# Minibinder design against ASTRA-associated protein 1

The target was ASTRA-associated protein 1 from Ustilaginales, and the sequence used may represent a single domain of it.

Target sequence: MKPFWVLRHHASASVRCLHYDHGMLAVGDEQGQVSLVDLKTLRPRFSWKAHTDGLLTVIVLSSSRVLTHGRDNNLHVWTLPDLSDVDGTQDGQQAEPAPSLVKTIGVNALNFASCSYRDGLIAVPNALDAAYIDILDLDSGIRTHEAISRPDIVRSSGQRLPIAMSLHLLQQSVLAGYEDGWVRRWSLDGQLLWESRCHSESVMSTAICSTFGVSVGADDRIAKFDIKTGKTTIKETTAAGKATVAIAPNGQTCCVGGWDGSIRVYACEDLREIGRLEYHRNTVDALQFCPPVSLEGHSTDSDSDDSSNGHTGPPNRTRQTPSRLTLAAGGRDGKISLWNFY

The site consisted mostly of loops. It combined hydrophobic side chains (Leu110, Phe112, Ile163, Met204, Trp259) with basic ones (Arg16, Arg71, Arg160, Arg332) and acidic ones (Asp53, Asp72, Asp129, Glu179, Glu201).

Starting binder, 92 residues: GLEKYEIAQKYIEDLYQKFLKTDIDSPLLPGRAEMVEEASNQFLNSVKRDIEETDDEELKEKLRKIYDDFLEKFKPEEEVLKEALEEHQRRQ

Predicted complex (target, then binder):
Amino acid sequence: MKPFWVLRHHASASVRCLHYDHGMLAVGDEQGQVSLVDLKTLRPRFSWKAHTDGLLTVIVLSSSRVLTHGRDNNLHVWTLPDLSDVDGTQDGQQAEPAPSLVKTIGVNALNFASCSYRDGLIAVPNALDAAYIDILDLDSGIRTHEAISRPDIVRSSGQRLPIAMSLHLLQQSVLAGYEDGWVRRWSLDGQLLWESRCHSESVMSTAICSTFGVSVGADDRIAKFDIKTGKTTIKETTAAGKATVAIAPNGQTCCVGGWDGSIRVYACEDLREIGRLEYHRNTVDALQFCPPVSLEGHSTDSDSDDSSNGHTGPPNRTRQTPSRLTLAAGGRDGKISLWNFY
Amino acid sequence: GLEKYEIAQKYIEDLYQKFLKTDIDSPLLPGRAEMVEEASNQFLNSVKRDIEETDDEELKEKLRKIYDDFLEKFKPEEEVLKEALEEHQRRQ
């Protein structure tokens, strides 16, 4: 199977994070550059330097706002210019409108985990110790909960507490994957709801859907855990190291990006490998499913066209009929591959 | 304070020890080497940023010592990482 398109506008910079919402694919790279790609046209609408160090997280908050999270210890919120002013004028001679920085929030200087956004709240590693989790209100910048994961957890041997490697903010809880291979779910008041030892090594990435999650670690395991109870199924593999995981919106398949550049496809029911997507020459650090945009009342009618093989031109109109699920994969080769998922 | 740097140094040391235990032919080796390099560079960049942003000369001197000590330790490790990555690639 081959990608139907490959985006190359990040040149040689490793692609580190992806996020899709409101018809836009946000891309963040290791050099602090962010782009927003319109999947109808397959062209970047915006590209700008958002951070002075590599991206950890990018989130499309709305049709007009983007959150960026960089290794330079900043969370930024940007507003996007009105595109109707840009596309009609042509002149383009004057400065292209660029996203405007409207907010900056300082975060832990040694931030390894991507942040997680839900309903105006952000889960981030704690400001002082990345073993703990803070929840902050995006609009005020105020931390509404601090040091989640019970700051009084005692390690009798003086052993260092494991740091959080992945975060998912839920409605009344936070789920975190940890350096010690455990996945833990905490109430926002700091009570441990459940924990499960999914891996013998560090968790590398977690993905969730409404009822379960999937984790990959720096070991030969893939794990599926029930979000409510923590009941876990583990499957051991001999596959190459795993960098990232994403679950398809229907919850039936998930994809794992490998350090070898392979994308392995698994059935979520029993974690069996059901396919592989081969394109990238180096680690796939980012995977993002891009559901089709609703066509109800607001879309142009277009029949799906599957014959776009081999064309390098901009087949604009064939990309305005999103009846198919797209998978986007970002690699350390600086490329973003796009795949049809049915 | 400086507590966050002590925590990060211990984490980076653990990453390096894990890398050292990784078989040269393992498909996990490139990623583990990159984790050490990325965390180490992020550490150095973060300390450097704090040095530039503080006006407290006593704190600056403590941060400069943290930076210099870490850099002295990391330089030989960086060479080990590079040599291992080159050897791994050659065996592929």

The binder met this surface mainly through helices 1 and 2. All structures and binding outcomes described here came from a structure prediction model, and none was measured. Each variant carried several substitutions in the binder and was compared with the baseline, meaning the best design up to that point.

Variant 1. Ile7Pro/Ala8Lys/Glu34Ile replaced two helix 1 residues that rested against target Asp129 and Leu110, respectively, and a helix 2 glutamate that formed a salt bridge with target Arg332. The model rated the variant far less likely to bind and could not place it reliably. Proline may have distorted the helix, lysine may have crowded the target leucine, and isoleucine could not preserve the salt bridge.

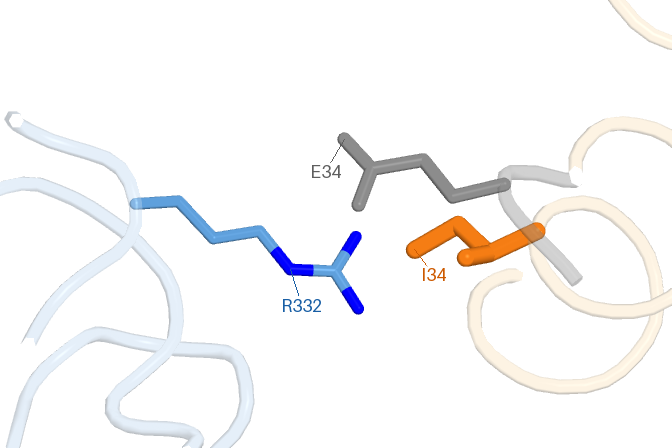
Glu34Ile is shown beside target Arg332, with the old side chain in gray, the new one in orange and the target in blue. The close-ups each come from a single predicted structure, whose polar contacts are dashed; the text counts only contacts that most of the models share.

Variant 2. Arg32His/Gln42Arg/Asn45Gln altered helix 2. Arg32 had touched target Trp259 and hydrogen-bonded to the backbone of target Ala218. Gln42 had lain against target Arg71 and bonded to the target backbone at Ala109 and Asn111, while Asn45 only grazed target Asp53. Predicted binding became far less likely, and no dependable pose emerged. Disrupted hydrogen bonds to the backbone, which require precise reach, were one possible cause.

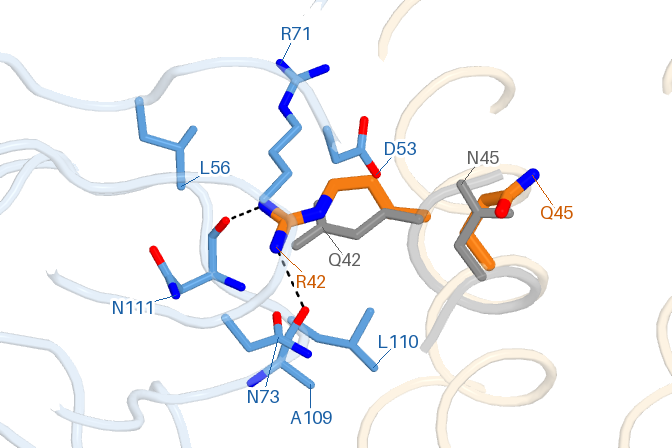
Gln42Arg/Asn45Gln is shown with target Asp53, Arg71, Ala109 and Asn111.

Variant 3. Ile7Val/Gln42Asp/Arg49Tyr changed the same glutamine, along with Ile7 beside target Asp129 and Arg49 beside target Asp72. By the model, this design was much less likely to bind. Its placement was uncertain, but aspartate is shorter than glutamine and lacks its hydrogen-bond donor, and tyrosine removed a positive charge near an acidic loop. Either could have contributed.

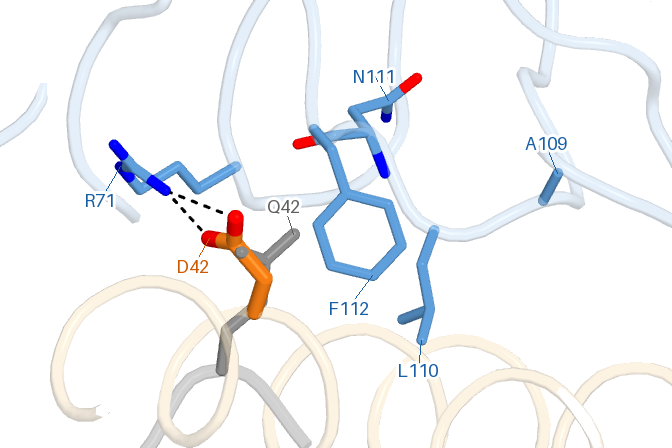
Gln42Asp appears among target Arg71, Ala109, Leu110, Asn111 and Phe112.

Variant 4. Arg32Gln/Glu34Lys/Gln42Asp/Arg49Ile replaced helix 2 residues whose target partners included Trp259, Arg332, Arg71 and Asp72, in that order. The modelled likelihood of binding fell sharply, leaving no trustworthy complex to inspect. Lys34 may have repelled the arginine that the glutamate had attracted, although its effect could not be separated from the rest.

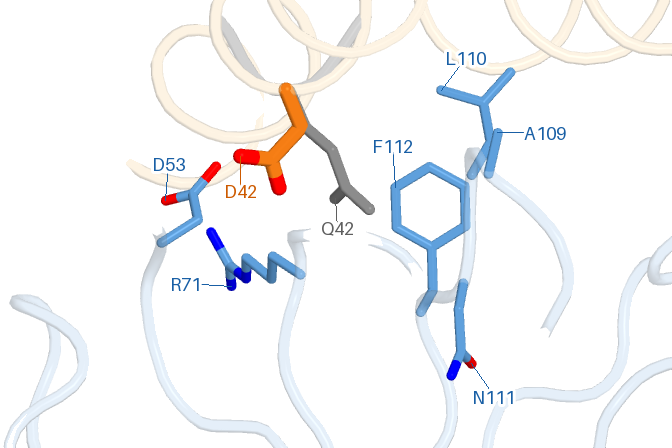
Gln42Asp is shown near target Arg71, Ala109 and Asn111, with the variant superimposed on the earlier design's pose.

Variant 5. Lys18Arg/Leu28Trp/Arg49Leu changed a lysine paired with target Glu201, a leucine against target Ala240 and Trp259, and the arginine beside target Asp72. The model judged it less likely to bind, so the starting design remained the baseline. In a shifted pose, Trp28 lay against target Ala218, Asp219, Asp220 and Gly241, and Leu49 still reached target Asp72. Arg18 paired with target Glu179 but sat near the like charge of target Arg160. The bulky tryptophan may have displaced the binder, whose Tyr5 lost contact with target Leu110 and whose Tyr11 left target Phe112 and Glu179.

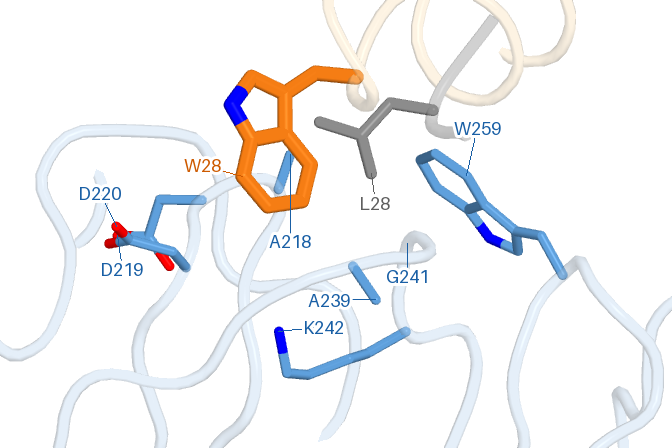
Leu28Trp is drawn with target Ala218, Asp219, Asp220, Gly241 and Trp259.

Variant 6. Ile7Leu/Gln9Met changed helix 1, where Ile7 touched target Asp129 and Gln9 had no persistent partner. This variant was more likely to bind, by the model, and became the baseline. Leu7 kept the contact with target Asp129 and also reached target Arg160, while Met9 stayed off the interface. Leucine's different branching may have fitted better, though an indirect contribution from the helix-favoring methionine was also possible.

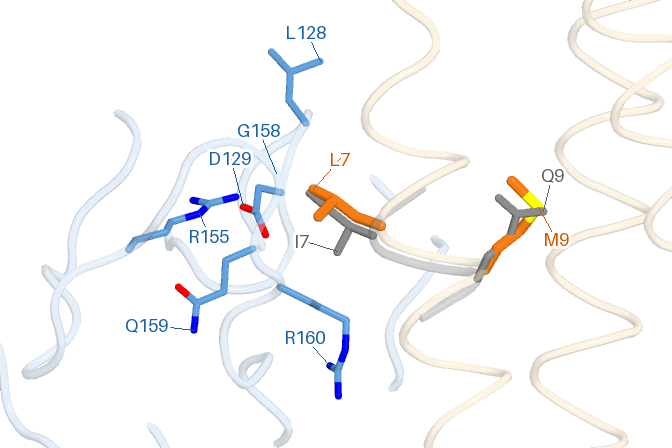
Ile7Leu/Gln9Met is shown with target Leu128, Asp129 and Arg160.

Variant 7. Lys4Glu/Leu7Ala/Gln42Arg/Asn45Tyr replaced that leucine and a lysine that brushed target Leu128. In this baseline, Gln42 lay against target Arg71 and Leu110, and Asn45 hydrogen-bonded to target Asp53. The model found binding far less likely and gave no reliable pose. As in variant 2, Arg42 would have brought positive charge close to target Arg71, and alanine probably gave up packing at binder position 7.

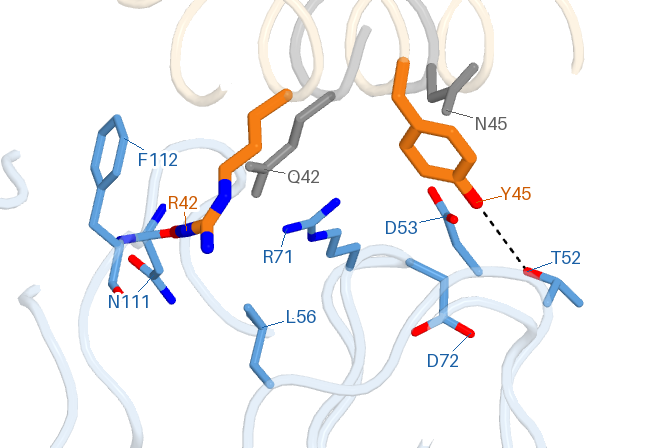
Gln42Arg/Asn45Tyr appears with target Asp53, Arg71, Asp72 and Asn111.

Variant 8. Ala8Arg/Pro27Leu/Leu28Asn/Met35Phe changed a set of nonpolar contacts: Ala8 with target Leu110, Pro27 with target Ala240, Leu28 with target Ala218 and Trp259, and Met35 with target Met204. The result was far less likely to bind in the prediction, and its position was unresolved. Arginine and asparagine were plausibly poor matches for these hydrophobic surfaces.

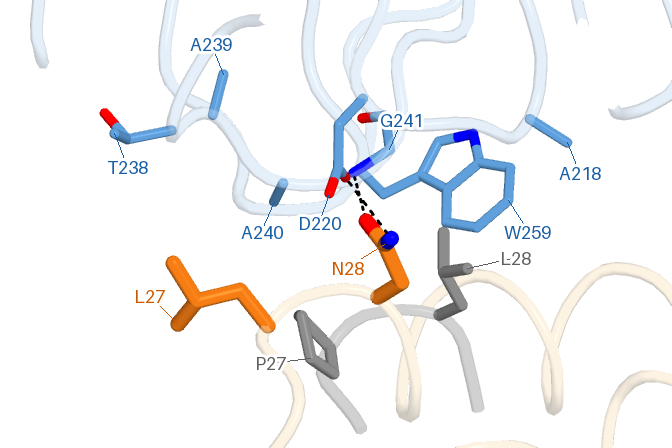
Pro27Leu/Leu28Asn is shown near target Ala218, Ala240 and Trp259.

Variant 9. Leu7Gly/Gly31Asn/Glu38Asp/Phe43Met removed the side chain against target Asp129 and Arg160 and shortened the glutamate bridging target Arg16 and Arg332. Gly31 and Phe43 had only skimmed target Trp259 and Leu110, respectively. Binding was less likely according to the model. Gly7 and Met43 made no lasting contact, Asn31 leaned on target Trp259, and Asp38 paired with target Arg71 instead. Reduced packing may explain the decline, since binder Leu28 also left target Trp259 and binder Met35 left target Met204.

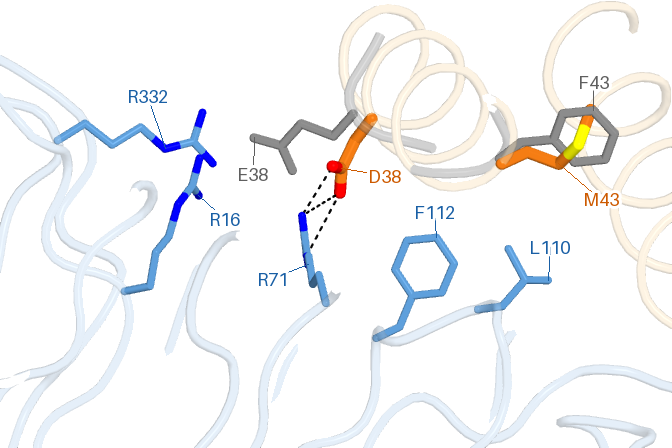
Glu38Asp/Phe43Met is drawn with target Arg16, Arg71, Leu110 and Arg332.

Variant 10. Lys18Ser/Pro27Leu/Glu38Arg/Arg49Gln replaced the proline against target Ala240 and three charged residues. Lys18 had paired with target Glu201, Glu38 with target Arg16 and Arg332, and Arg49 with target Asp53. The model put this variant far below the baseline in likelihood of binding and could not settle on a pose. Lost salt bridges and a new arginine facing target arginines probably spoiled the charge match.

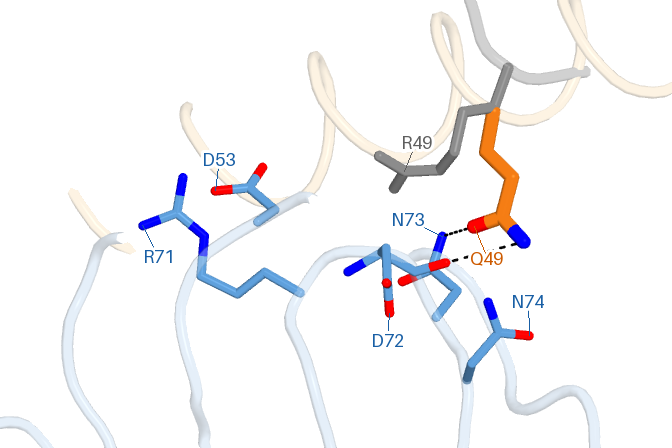
Arg49Gln is shown beside target Asp53, Arg71 and Asp72.

Variant 11. Lys4Gln/Asp14Lys/Leu28Arg/Arg49Lys changed Lys4 near target Leu128, Asp14 paired with target Arg160, and Leu28 against target Ala218 and Trp259. Arg49 had engaged target Asp53, Asp72 and the Arg71 backbone. Computed binding was much less likely, with no credible placement. Lys14 may have repelled target Arg160, and Arg28 would have put a charge against a nonpolar patch.

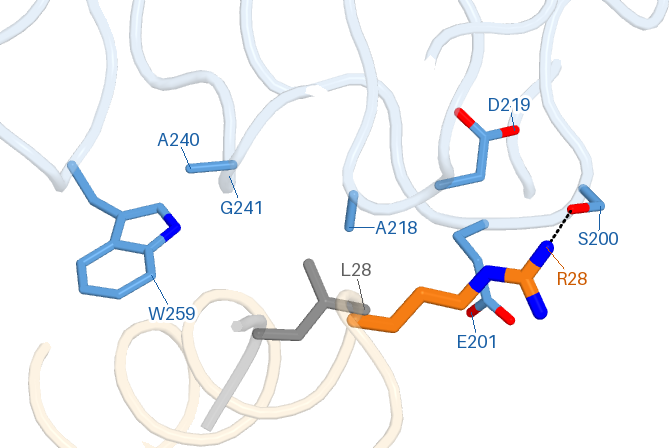
Leu28Arg appears with target Glu201, Ala218 and Trp259.

Variant 12. Met35Val/Arg49Gly shortened the side chain touching target Met204 and removed the one reaching target Asp53, Arg71 and Asp72. The model considered it far less likely to bind, and variant 6 remained the baseline. No pose could be trusted. Both replacements lose reach and favor helices less, so helix 2 may have suffered along with its contacts.

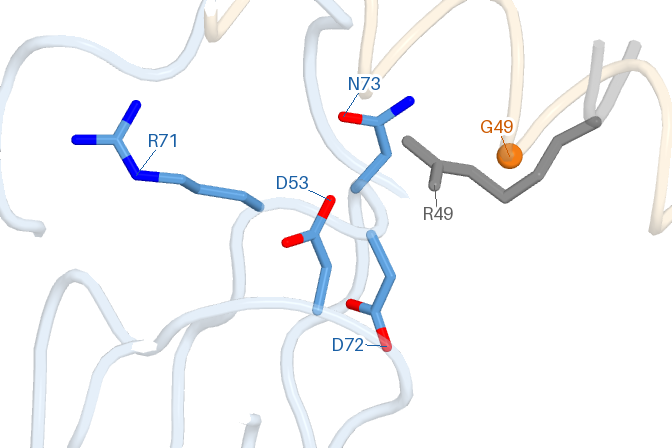
Arg49Gly is drawn with target Asp53, Arg71, Asp72 and Asn73.

Variant 13. Leu7Ile/Leu15Phe/Gly31Phe/Gln89Glu restored isoleucine where leucine had touched target Asp129 and Arg160. Gly31 had scarcely reached target Trp259, and Leu15 and Gln89 had no regular partners. The predicted likelihood of binding rose, making this the baseline. Phe15 met target Phe112, and Phe31 lay across target Ser202, Met204, Ala218 and Trp259. Ile7 touched target Leu128 and Asp129, while Glu89 stayed clear. As the pose shifted, binder Tyr11 left target Phe112 and Glu179 and hydrogen-bonded to target Asp129 and the Leu161 backbone. The new rings probably helped by covering hydrophobic surface, although neither was tested alone.

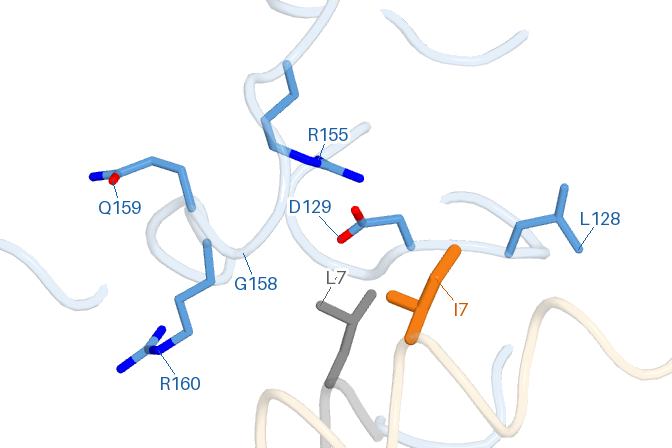
Leu7Ile is shown with target Leu128, Asp129 and Arg160.

Variant 14. Lys10Phe/Lys18Glu/Met35Leu changed Lys10, which had no stable contact, and Lys18, by now paired with target Glu179 near target Arg160. Met35 had rested on target Phe112 and Met165. This combination was less likely to bind, by the model. Phe10 reached target Arg160, but Glu18 found no partner, Leu35 kept only target Phe112, and binder Phe15 lost its contact with that ring. The missing salt bridge and reduced packing seemed to outweigh the new contact.

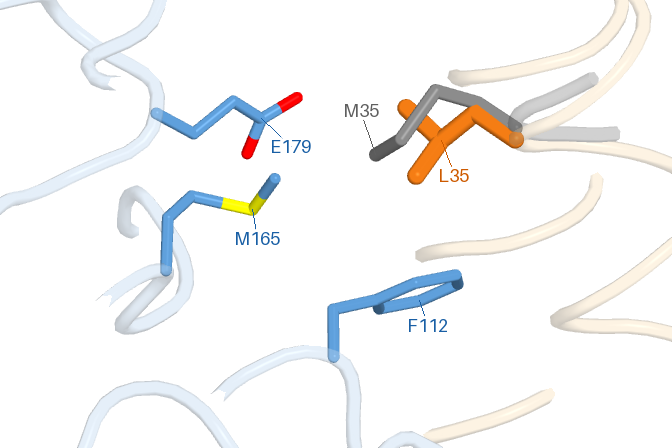
Met35Leu appears beside target Phe112, Met165 and Glu179.

Variant 15. Tyr11His/Lys60Leu/Glu78Arg changed one interface residue and two helix 3 residues outside the interface. Tyr11 had lain among target Leu110, Asp129, Arg160 and Ile163, hydrogen-bonding to target Asp129 and the Leu161 backbone. The model rated the variant more likely to bind, and it became the baseline. His11 stayed against target Leu110, Arg160 and Ile163 and hydrogen-bonded to target Asp129 and Arg160, while binder Phe15 added contact with target Glu179. Histidine can both donate and accept hydrogen bonds, which may have suited this mixed pocket. Leu60 and Arg78 made no consistent contact but could have acted indirectly.

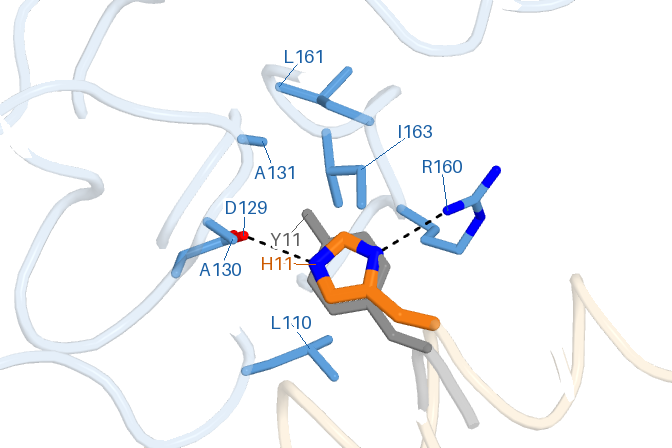
Tyr11His is shown among target Leu110, Asp129, Arg160 and Ile163.

Variant 16. Ile7Tyr/Phe15Asn/Leu28Val/Asn45His changed Ile7 against target Leu128 and Asp129, Phe15 against target Phe112 and Glu179, and Leu28 against target Glu201 and Ala218. Asn45 had hydrogen-bonded to target Asp53. Binding became far less likely in the model. Tyr7 and Val28 kept the same partners, Asn15 hydrogen-bonded to target Glu179, and His45 moved against target Asp72. The drop may have reflected the loss of aromatic packing on target Phe112, of the bond to target Asp53, and of the salt bridge from binder Lys18 to target Glu179.

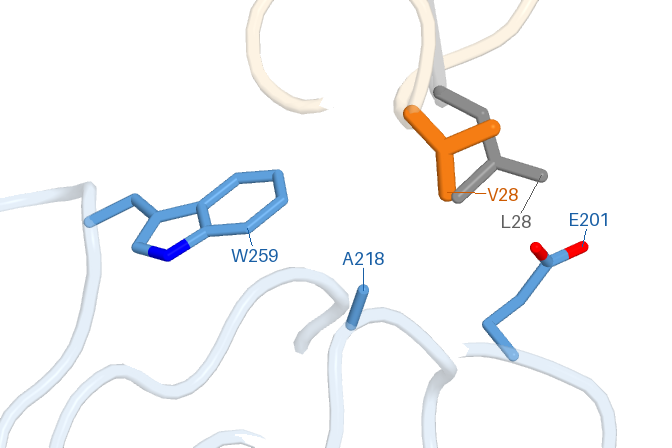
Leu28Val is drawn with target Glu201, Ala218 and Trp259.

The best design overall was variant 15, which the model placed confidently and rated far more likely to bind than the start. It carried Gln9Met/Tyr11His/Leu15Phe/Gly31Phe/Lys60Leu/Glu78Arg/Gln89Glu.

Final binder: GLEKYEIAMKHIEDFYQKFLKTDIDSPLLPFRAEMVEEASNQFLNSVKRDIEETDDEELLEKLRKIYDDFLEKFKPEREVLKEALEEHERRQ

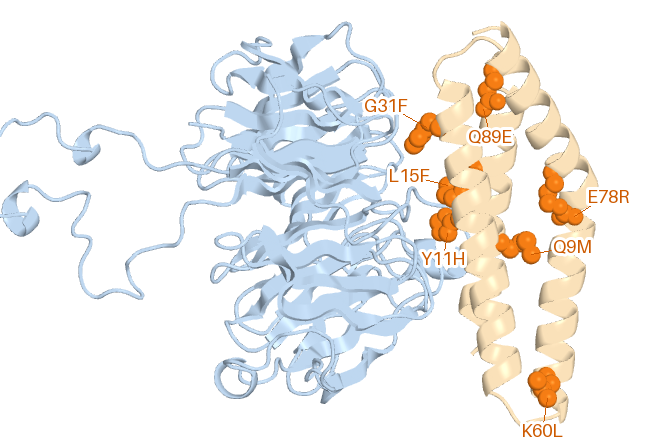
The whole final complex is shown with the target in pale blue, the binder in pale orange and the side chains that differ from the start as orange spheres.

The predictions favored a binder with a hydrophobic center: phenylalanine at position 15 against target Phe112, phenylalanine at 31 against target Met204 and Trp259, and methionine at 35 reaching target Phe112 and Met165. Isoleucine or leucine at 7 and leucine at 28 extended the packing, and histidine at 11 combined packing with hydrogen bonds to target Asp129 and Arg160.

Around that center, the predictions favored complementary polar residues. Acids at binder positions 14, 34 and 38 faced target Arg160, Arg332 and Arg71, and binder Lys18 faced target Glu179. Binder Gln42, Asn45 and Ser46 hydrogen-bonded to the target's Asn111 backbone, Asp53 and Asn73, respectively, with binder Arg49 beside target Asp72. Every variant that replaced binder Leu28, Met35, Gln42 or Arg49, or reversed an interface charge, was predicted less likely to bind. Because substitutions always came in groups, these were patterns rather than isolated effects, but they argued against disturbing those residues, placing positive charge opposite the target's arginines, or introducing proline or glycine into the contacting helices.